The target was the dinitrogenase iron-molybdenum cofactor protein from Desulfovibrionales.

Target sequence: MMKDERGRQVLVVVQDGQVAPRFDLALEVVMSRDDADSVRTLILAQNSAEKLCHLILESGIDAVICGGIEEEHHQFLAWKKVKITDNVIGPMEWALDRWKAGLLKPGDIFERCVGWTASSHGES

Starting nanobody (VHH), numbered sequentially along the chain: QVQLQESGGGLVQAGGSLRLSCAASGNTDSIFYMGWYRQAPGKEREFVASILLDEFLEYADSVKGRFTISRDNAKNTVYLQMNSLKPEDTAVYYCAVNYEFNFRNWDEYLYWGQGTQVTVSS

Computed backbone of the complex, before any changes:
Amino acid sequence: MMKDERGRQVLVVVQDGQVAPRFDLALEVVMSRDDADSVRTLILAQNSAEKLCHLILESGIDAVICGGIEEEHHQFLAWKKVKITDNVIGPMEWALDRWKAGLLKPGDIFERCVGWTASSHGES
Amino acid sequence: QVQLQESGGGLVQAGGSLRLSCAASGNTDSIFYMGWYRQAPGKEREFVASILLDEFLEYADSVKGRFTISRDNAKNTVYLQMNSLKPEDTAVYYCAVNYEFNFRNWDEYLYWGQGTQVTVSS
């Protein structure tokens, strides 16, 4: 019997290329996996924490990266076994790279002088 | 099971607009994903736009800002408004649906419509 060992799936809430400051106000999400370089970008016409939580659960997301998140939604997602890395401040791509490397922690803040560079593939 | 009927294709001059429709009938209550794909002669079928859970929209980079996906409130018909059309948009456009969407199998086991031809002349 083959064991179903899949990569971890992550959703980042995004605003203007940055990790969104508020989970409940985000209008853009990026979905990815820790074993792939590809991303999917989804847009929501009106912000809704409830609809984001629904997407997270229905799409099989294992982890969420965000800025602030209301305790109600944090507790709900945690109860559903979704790992939340909150209070992250910085470029979405930086946060995603750190998450894939297992280095992203709640409260991490991007500092330009720490040697990170954006992915050079697909610069335009 | 589910049946998809595309319409709205045709011949249009560069810079023009077309609106495609995809009407779904039959087993429609559990549709999670509705999307548009296109295939130009000699090319692989490619993603254009989609709507998930009737709320979340996705666009291919080549069409962002020019194409808009939308649905009616009944969730049985999805539209693709195509503006600022270019000769490169010439293709057969296909509607596709899925009853589930999972990041691991995004494009696996889609149900396809018959397609509608869009031709953009220069």
């Amino acid at each position: 019997m083959m064991k179903d060992e899949r990569g971890r799936q992550v959703l980042v809430v995004v605003q203007d290329g940055q990790v969104a400051p508020r989970f409940d106000l985000a209008l853009e999400v990026v979905m990815s996996r820790d074993d792939a370089d590809s991303v999917r970008t989804l847009i929501l016409a009106q912000n809704s924490a409830e609809k984001l939580c629904h997407l997270i659960l229905e799409s099989g997301i294992d982890a969420v990266i965000c800025g602030g998140i209301e305790e109600e939604h944090h507790q709900f997602l945690a109860w559903k076994k979704v790992k939340i890395t909150d209070n992250v401040i910085g470029p979405m791509e930086w946060a995603l790279d750190r998450w894939k490397a297992g280095l992203l922690k709640p409260g991490d803040i991007f500092e330009r002088c720490v040697g990170w560079t954006a992915s050079s593939h697909g610069e335009s | 099971q589910v049946q998809l009927q595309e319409s709205g294709g045709g011949l249009v001059q560069a810079g023009g607009s077309l609106r495609l429709s995809c009407a779904a009938s039959g087993n429609t209550d559990s549709i999670f994903y509705m999307g548009w794909y296109r295939q130009a002669p000699g090319k692989e079928r490619e993603f254009v736009a989609s709507i998930l859970l009737d709320e979340f929209l996705e666009y291919a980079d080549s069409v962002k800002g020019r194409f808009t996906i939308s649905r009616d409130n009944a969730k049985n018909t999805v539209y693709l408004q195509m503006n600022s059309l270019k000769p490169e948009d010439t293709a057969v456009y296909y509607c596709a649906v899925n009853y589930e969407f999972n990041f691991r199998n995004w494009d696996e086991y889609l149900y396809w419509g018959q397609g509608t031809q869009v031709t953009v002349s220069s």

All structures and binding outcomes described here are computed predictions, with no experimental measurements behind them.

## Variant 1: E58V

In the starting design, binder E58 in CDR2 lay against target R40 and L42 and formed a salt bridge with R40. Swapping it for valine was predicted to destabilize the complex severely. The variant could not be placed reliably on the target, plausibly because the short, neutral valine could not pair with the arginine. The starting design remained the running best.

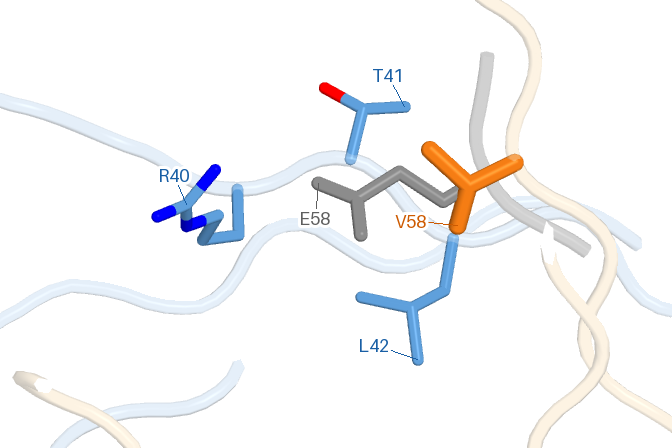
Binder E58V beside target R40, T41 and L42, with the old side chain gray, the new one orange and target residues blue. In every panel, a dashed line is a polar contact in that particular model; the discussion ignores those that don't recur across predictions.

## Variant 2: L57W

L57W enlarged a CDR2 residue whose backbone was hydrogen-bonded to that of target I43. The variant scored far below the running best and was dropped. W57 kept the backbone bond and added contact with target A45, so the contacts did not explain the loss.

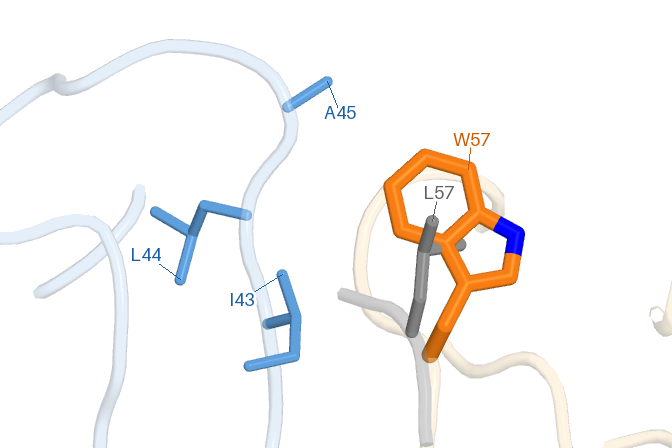
Binder L57W with target I43, L44 and A45.

## Variant 3: F56R

Binder F56 in CDR2 nestled among target L42, L44, K51, L52 and L55, a largely hydrophobic patch spanning strand, loop and helix. With arginine in its place, the modelled interaction became much weaker, and the swap was discarded. No dependable binding mode emerged, probably because burying a charge among leucines is costly.

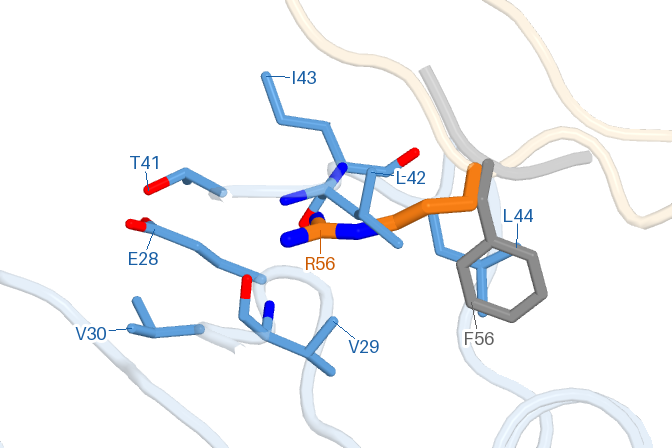
Binder F56R superimposed on the earlier design's pose, near target V29, L42, I43 and L44.

## Variant 4: F56L

F56L offered the same leucine-rich patch a smaller, aliphatic side chain. This swap was expected to reduce affinity sharply and was not kept. The model gave no trustworthy arrangement of the two chains. Hydrophobicity alone therefore seemed insufficient, and the size and flat shape of the phenyl ring probably mattered too.

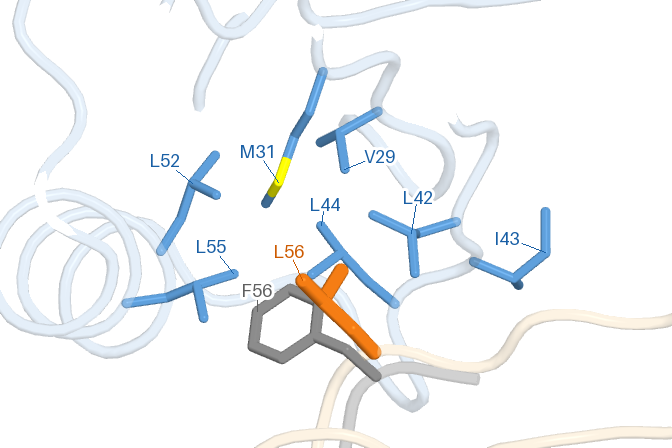
Binder F56L among target V29, M31, L42, L44, L52 and L55.

## Variant 5: L52F/F56L/E58I/R104H

Three swaps fell in CDR2, where binder L52 touched target L42, F56 occupied the leucine patch and E58 paired with target R40. The fourth replaced CDR3 residue R104, which contacted target R6, G7 and Q9 and formed a salt bridge with D62. By the model, the combination was far less likely to bind, and it was set aside. Its position on the target was uncertain. F56L and removal of the binder E58 charge had each been unfavorable alone, making them likely contributors.

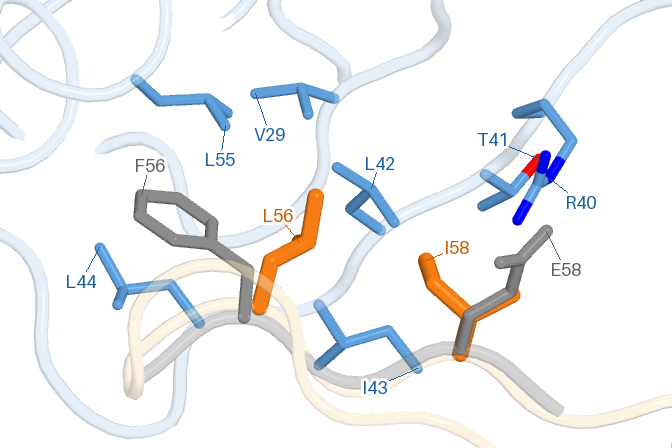
Binder F56L/E58I overlaid on the earlier design's pose, with target R40, L42, L44 and L55.

## Variant 6: L52I

Binder L52, which rested on target L42 from CDR2, was swapped for its isomer isoleucine. The change was predicted to stabilize the complex, and this variant became the running best. I52 touched the same target leucine. Branching closer to the backbone may have improved the fit or steadied CDR2, although the unchanged contact left the cause open.

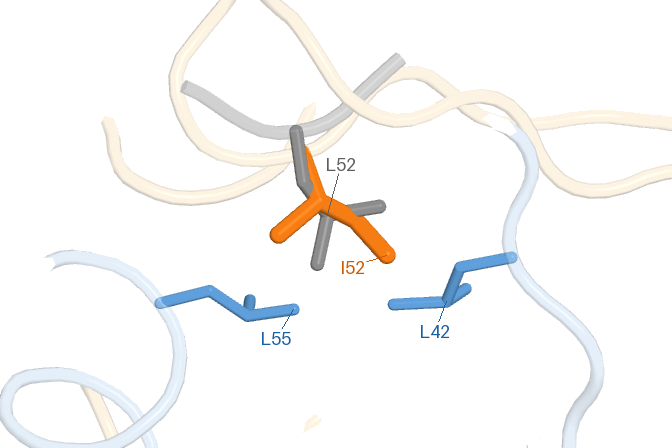
Binder L52I next to target L42 and L55.

## Variant 7: R104E

In the new running best, binder R104 sat near the similarly charged target R6, and its backbone hydrogen-bonded to target Q9. Reversing its charge with R104E left the modelled interaction essentially unchanged, so arginine was retained. E104 lay against target R33 instead. Any relief of repulsion may have been offset by the lost hydrogen bond, or this part of CDR3 may simply have been adaptable.

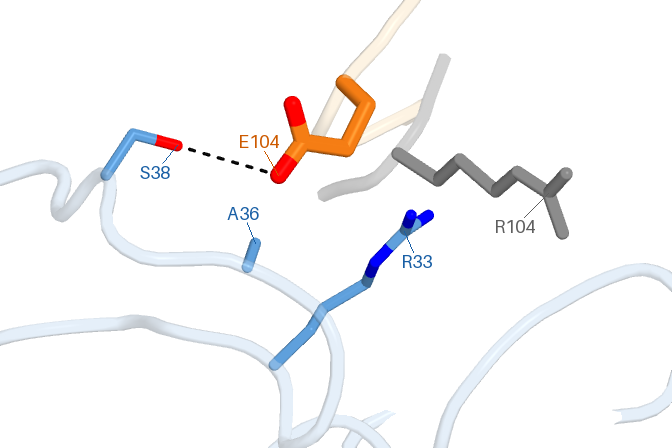
Binder R104E near target R33, A36 and S38, with the old binder superimposed on the new pose.

## Variant 8: L53F/E55Q/F101Y/N102L

Before these swaps, binder L53 in CDR2 lay against target helix residues H54 and L55, and binder E55 against target L44 and K51. In CDR3, F101 and N102 only grazed the target around its E58 and S59. The variant scored far below the running best and was abandoned.

F53 kept contact with target H54 but lost L55, while Y101 and L102 remained peripheral. Q55 formed hydrogen bonds to target K51 and to the backbone at A45 and Q46. These bonds may have failed to offset poorer hydrophobic packing on the helix, but no swap was isolated.

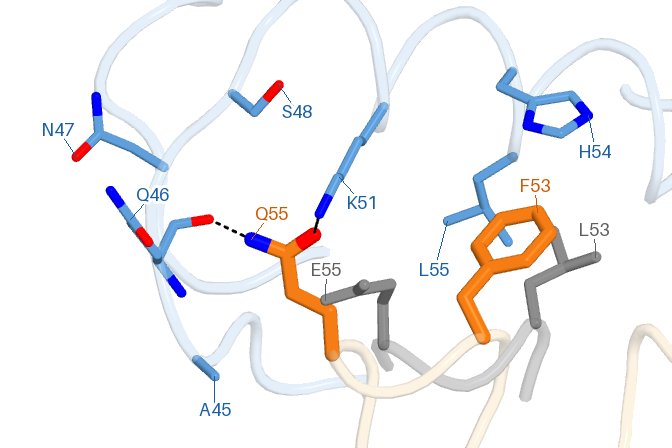
Binder E55Q/L53F with target A45, Q46, K51, H54 and L55.

## Variant 9: L53H/E58Q/F101Q/F103M

This set altered binder L53 on the target helix, E58 at the salt bridge to target R40, and the lightly engaged F101. It also replaced F103 in CDR3, which contacted target Q9, M31, S32, R33 and R40 and shared a backbone hydrogen bond with S59. A large reduction in affinity was expected, and none of the swaps was carried forward. The model did not settle on a bound structure. Weakening the CDR2 and CDR3 contacts together may have left too little to hold the binder in place.

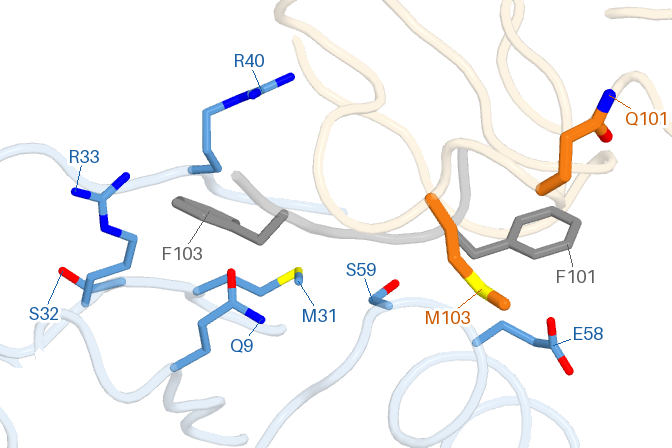
Binder F103M/F101Q placed on the earlier design's pose, with target Q9, M31, R33, R40, E58 and S59.

## Variant 10: F56Y

F56Y added a single hydroxyl to the binder ring seated among target L42, L44, K51, L52 and L55. The model predicted strong destabilization of the complex, so phenylalanine stayed. No reliable placement was found. The hydroxyl may have crowded the patch or been buried without a partner, consistent with a site selective for both shape and nonpolar character.

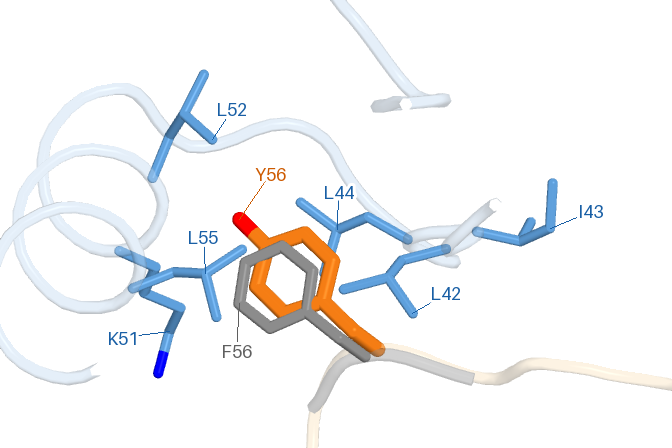
Binder F56Y amid target L42, L44, K51, L52 and L55.

## Variant 11: W106R

Binder W106 in CDR3, which leaned on target R40, was replaced by arginine. The swap was expected to enhance affinity and joined L52I in the running best.

R106 still lay against R40, despite their like charges. Elsewhere in the loop, the backbones of binder N102 and F103 gained hydrogen bonds to R40, binder F101 gained contact with target M31, and F103 lost contact with target Q9. The benefit thus seemed indirect, with removal of the bulky indole perhaps letting CDR3 settle around R40.

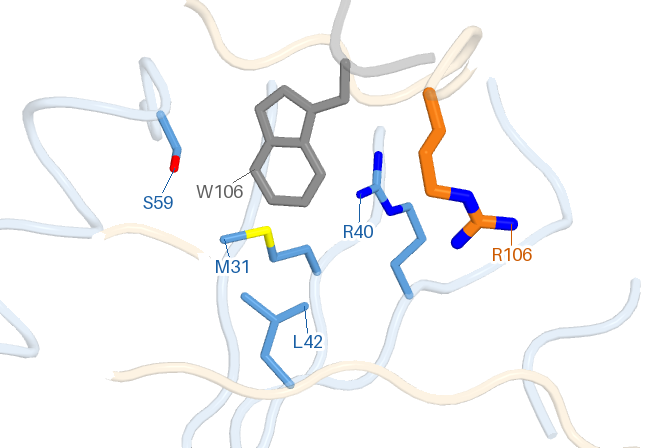
Binder W106R with target M31, R40, L42 and S59.

## Variant 12: S30N/Y33A/E55D/L110A

Of these binder residues, only E55 engaged the target, at this stage through packing and a salt bridge with K51. S30 and Y33 in CDR1 and L110 in CDR3 made no persistent contact. The modelled interaction grew stronger, and all four swaps entered the running best.

D55 preserved both interactions with target K51, and the other three positions still lacked stable contacts. The shorter acid may have held the salt bridge with less flexibility, or the other swaps may have influenced loop shape. Their contributions could not be separated.

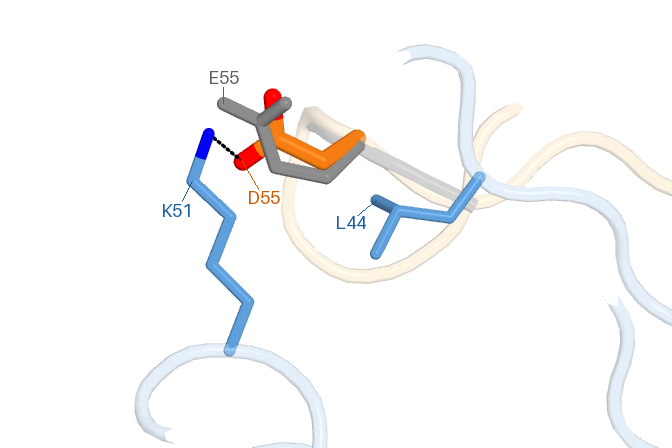
Binder E55D beside target L44 and K51.

## Variant 13: F103Q

Binder F103 lay across target M31, S32, R33 and R40, with its backbone hydrogen-bonded to R40. Glutamine here made the nanobody less likely to bind, by the model, and was not adopted. Q103 touched M31 and R33 and bonded to the M31 backbone, but lost S32 and R40. Neighboring binder R104 gained contact with target R33 while losing its hydrogen bond to the target D35 backbone. A broad aromatic face probably covered this strand surface better than a narrow amide.

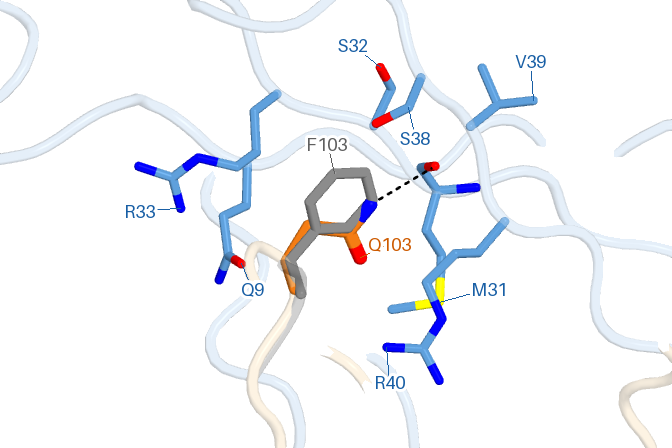
Binder F103Q with target M31, S32, R33 and R40.

## Variant 14: L53I

L53I changed the branching of the CDR2 side chain that met target helix residues H54, L55 and E58. The variant scored about level with the running best, which kept leucine. I53 reached the same residues, suggesting that the helix accepted either aliphatic shape.

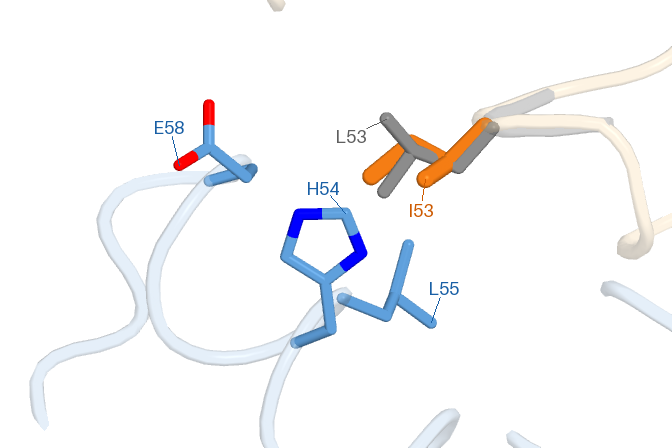
Binder L53I against target H54, L55 and E58.

## Variant 15: I52T/D55K/E58S/F103Y

Binder I52 had touched target L42, binder D55 and E58 had paired with target K51 and R40, and binder F103 had covered the strand surface around target M31. Together, the four swaps were predicted to destabilize the complex greatly and were rejected. The binding geometry was unresolved. Removing both acids and placing a lysine by target K51 offered a likely electrostatic explanation, though I52T and F103Y could also have contributed.

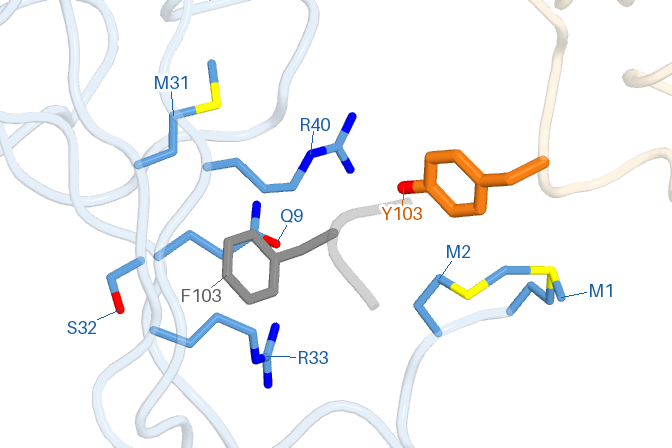
Binder F103Y superimposed on the earlier design's pose, near target Q9, M31, S32, R33 and R40.

## Variant 16: F32L/I52H/F56W/E58D

These swaps affected binder F32 in CDR1, which touched target E58, and three CDR2 residues: I52 on target L42, F56 in the leucine patch and E58 opposite target R40. The modelled interaction weakened greatly, leaving the running best unchanged.

L32 made no lasting contact, whereas H52 still met L42 and D58 kept the salt bridge. W56 gained target V29 and I43 but lost K51. Binder D55 also lost K51, while binder D54 engaged target K51 and H54. The larger indole may have displaced CDR2, but the accompanying swaps prevented firm attribution.

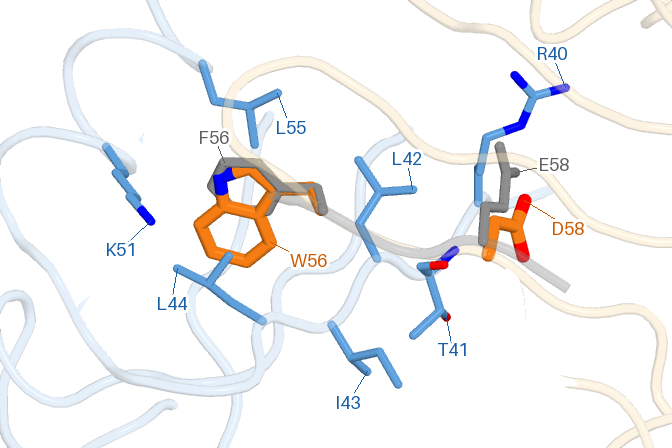
Binder F56W/E58D with target R40, L42, I43, L44, K51 and L55.

## Final design and target preferences

The best design overall was variant 12, which carried S30N/Y33A/L52I/E55D/W106R/L110A. It scored far above the starting nanobody, and its interface was predicted with confidence.

Final sequence: QVQLQESGGGLVQAGGSLRLSCAASGNTDNIFAMGWYRQAPGKEREFVASIILDDFLEYADSVKGRFTISRDNAKNTVYLQMNSLKPEDTAVYYCAVNYEFNFRNRDEYAYWGQGTQVTVSS

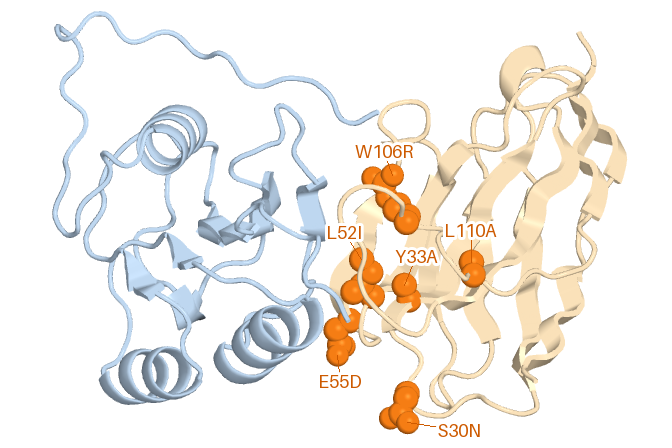
The whole final complex, with the target pale blue, the binder pale orange and side chains that differ from the start as orange spheres.

The predictions favored a CDR2 built around F56, seated among target L42, L44, L52 and L55. Aliphatic side chains supported it: isoleucine at binder position 52, and leucine or isoleucine at 53 against the helix. Acids flanked this hydrophobic center, with binder E58 paired to target R40 and binder D55 to target K51. Leucine was preferred over tryptophan at binder position 57, whose backbone paired with target I43.

In CDR3, the predictions favored phenylalanine at 103 over the target's M31–R33 strand, and arginine over tryptophan at 106, which came with backbone hydrogen bonds from the loop to target R40. Binder position 104 tolerated either charge when tested, although that was before R104 formed its final salt bridge with target D35.

The changes to avoid, by the model, were a charged, smaller or hydroxyl-bearing replacement for binder F56, loss of the acid at binder position 58, a bulky indole at 57 and a polar amide in place of the ring at 103.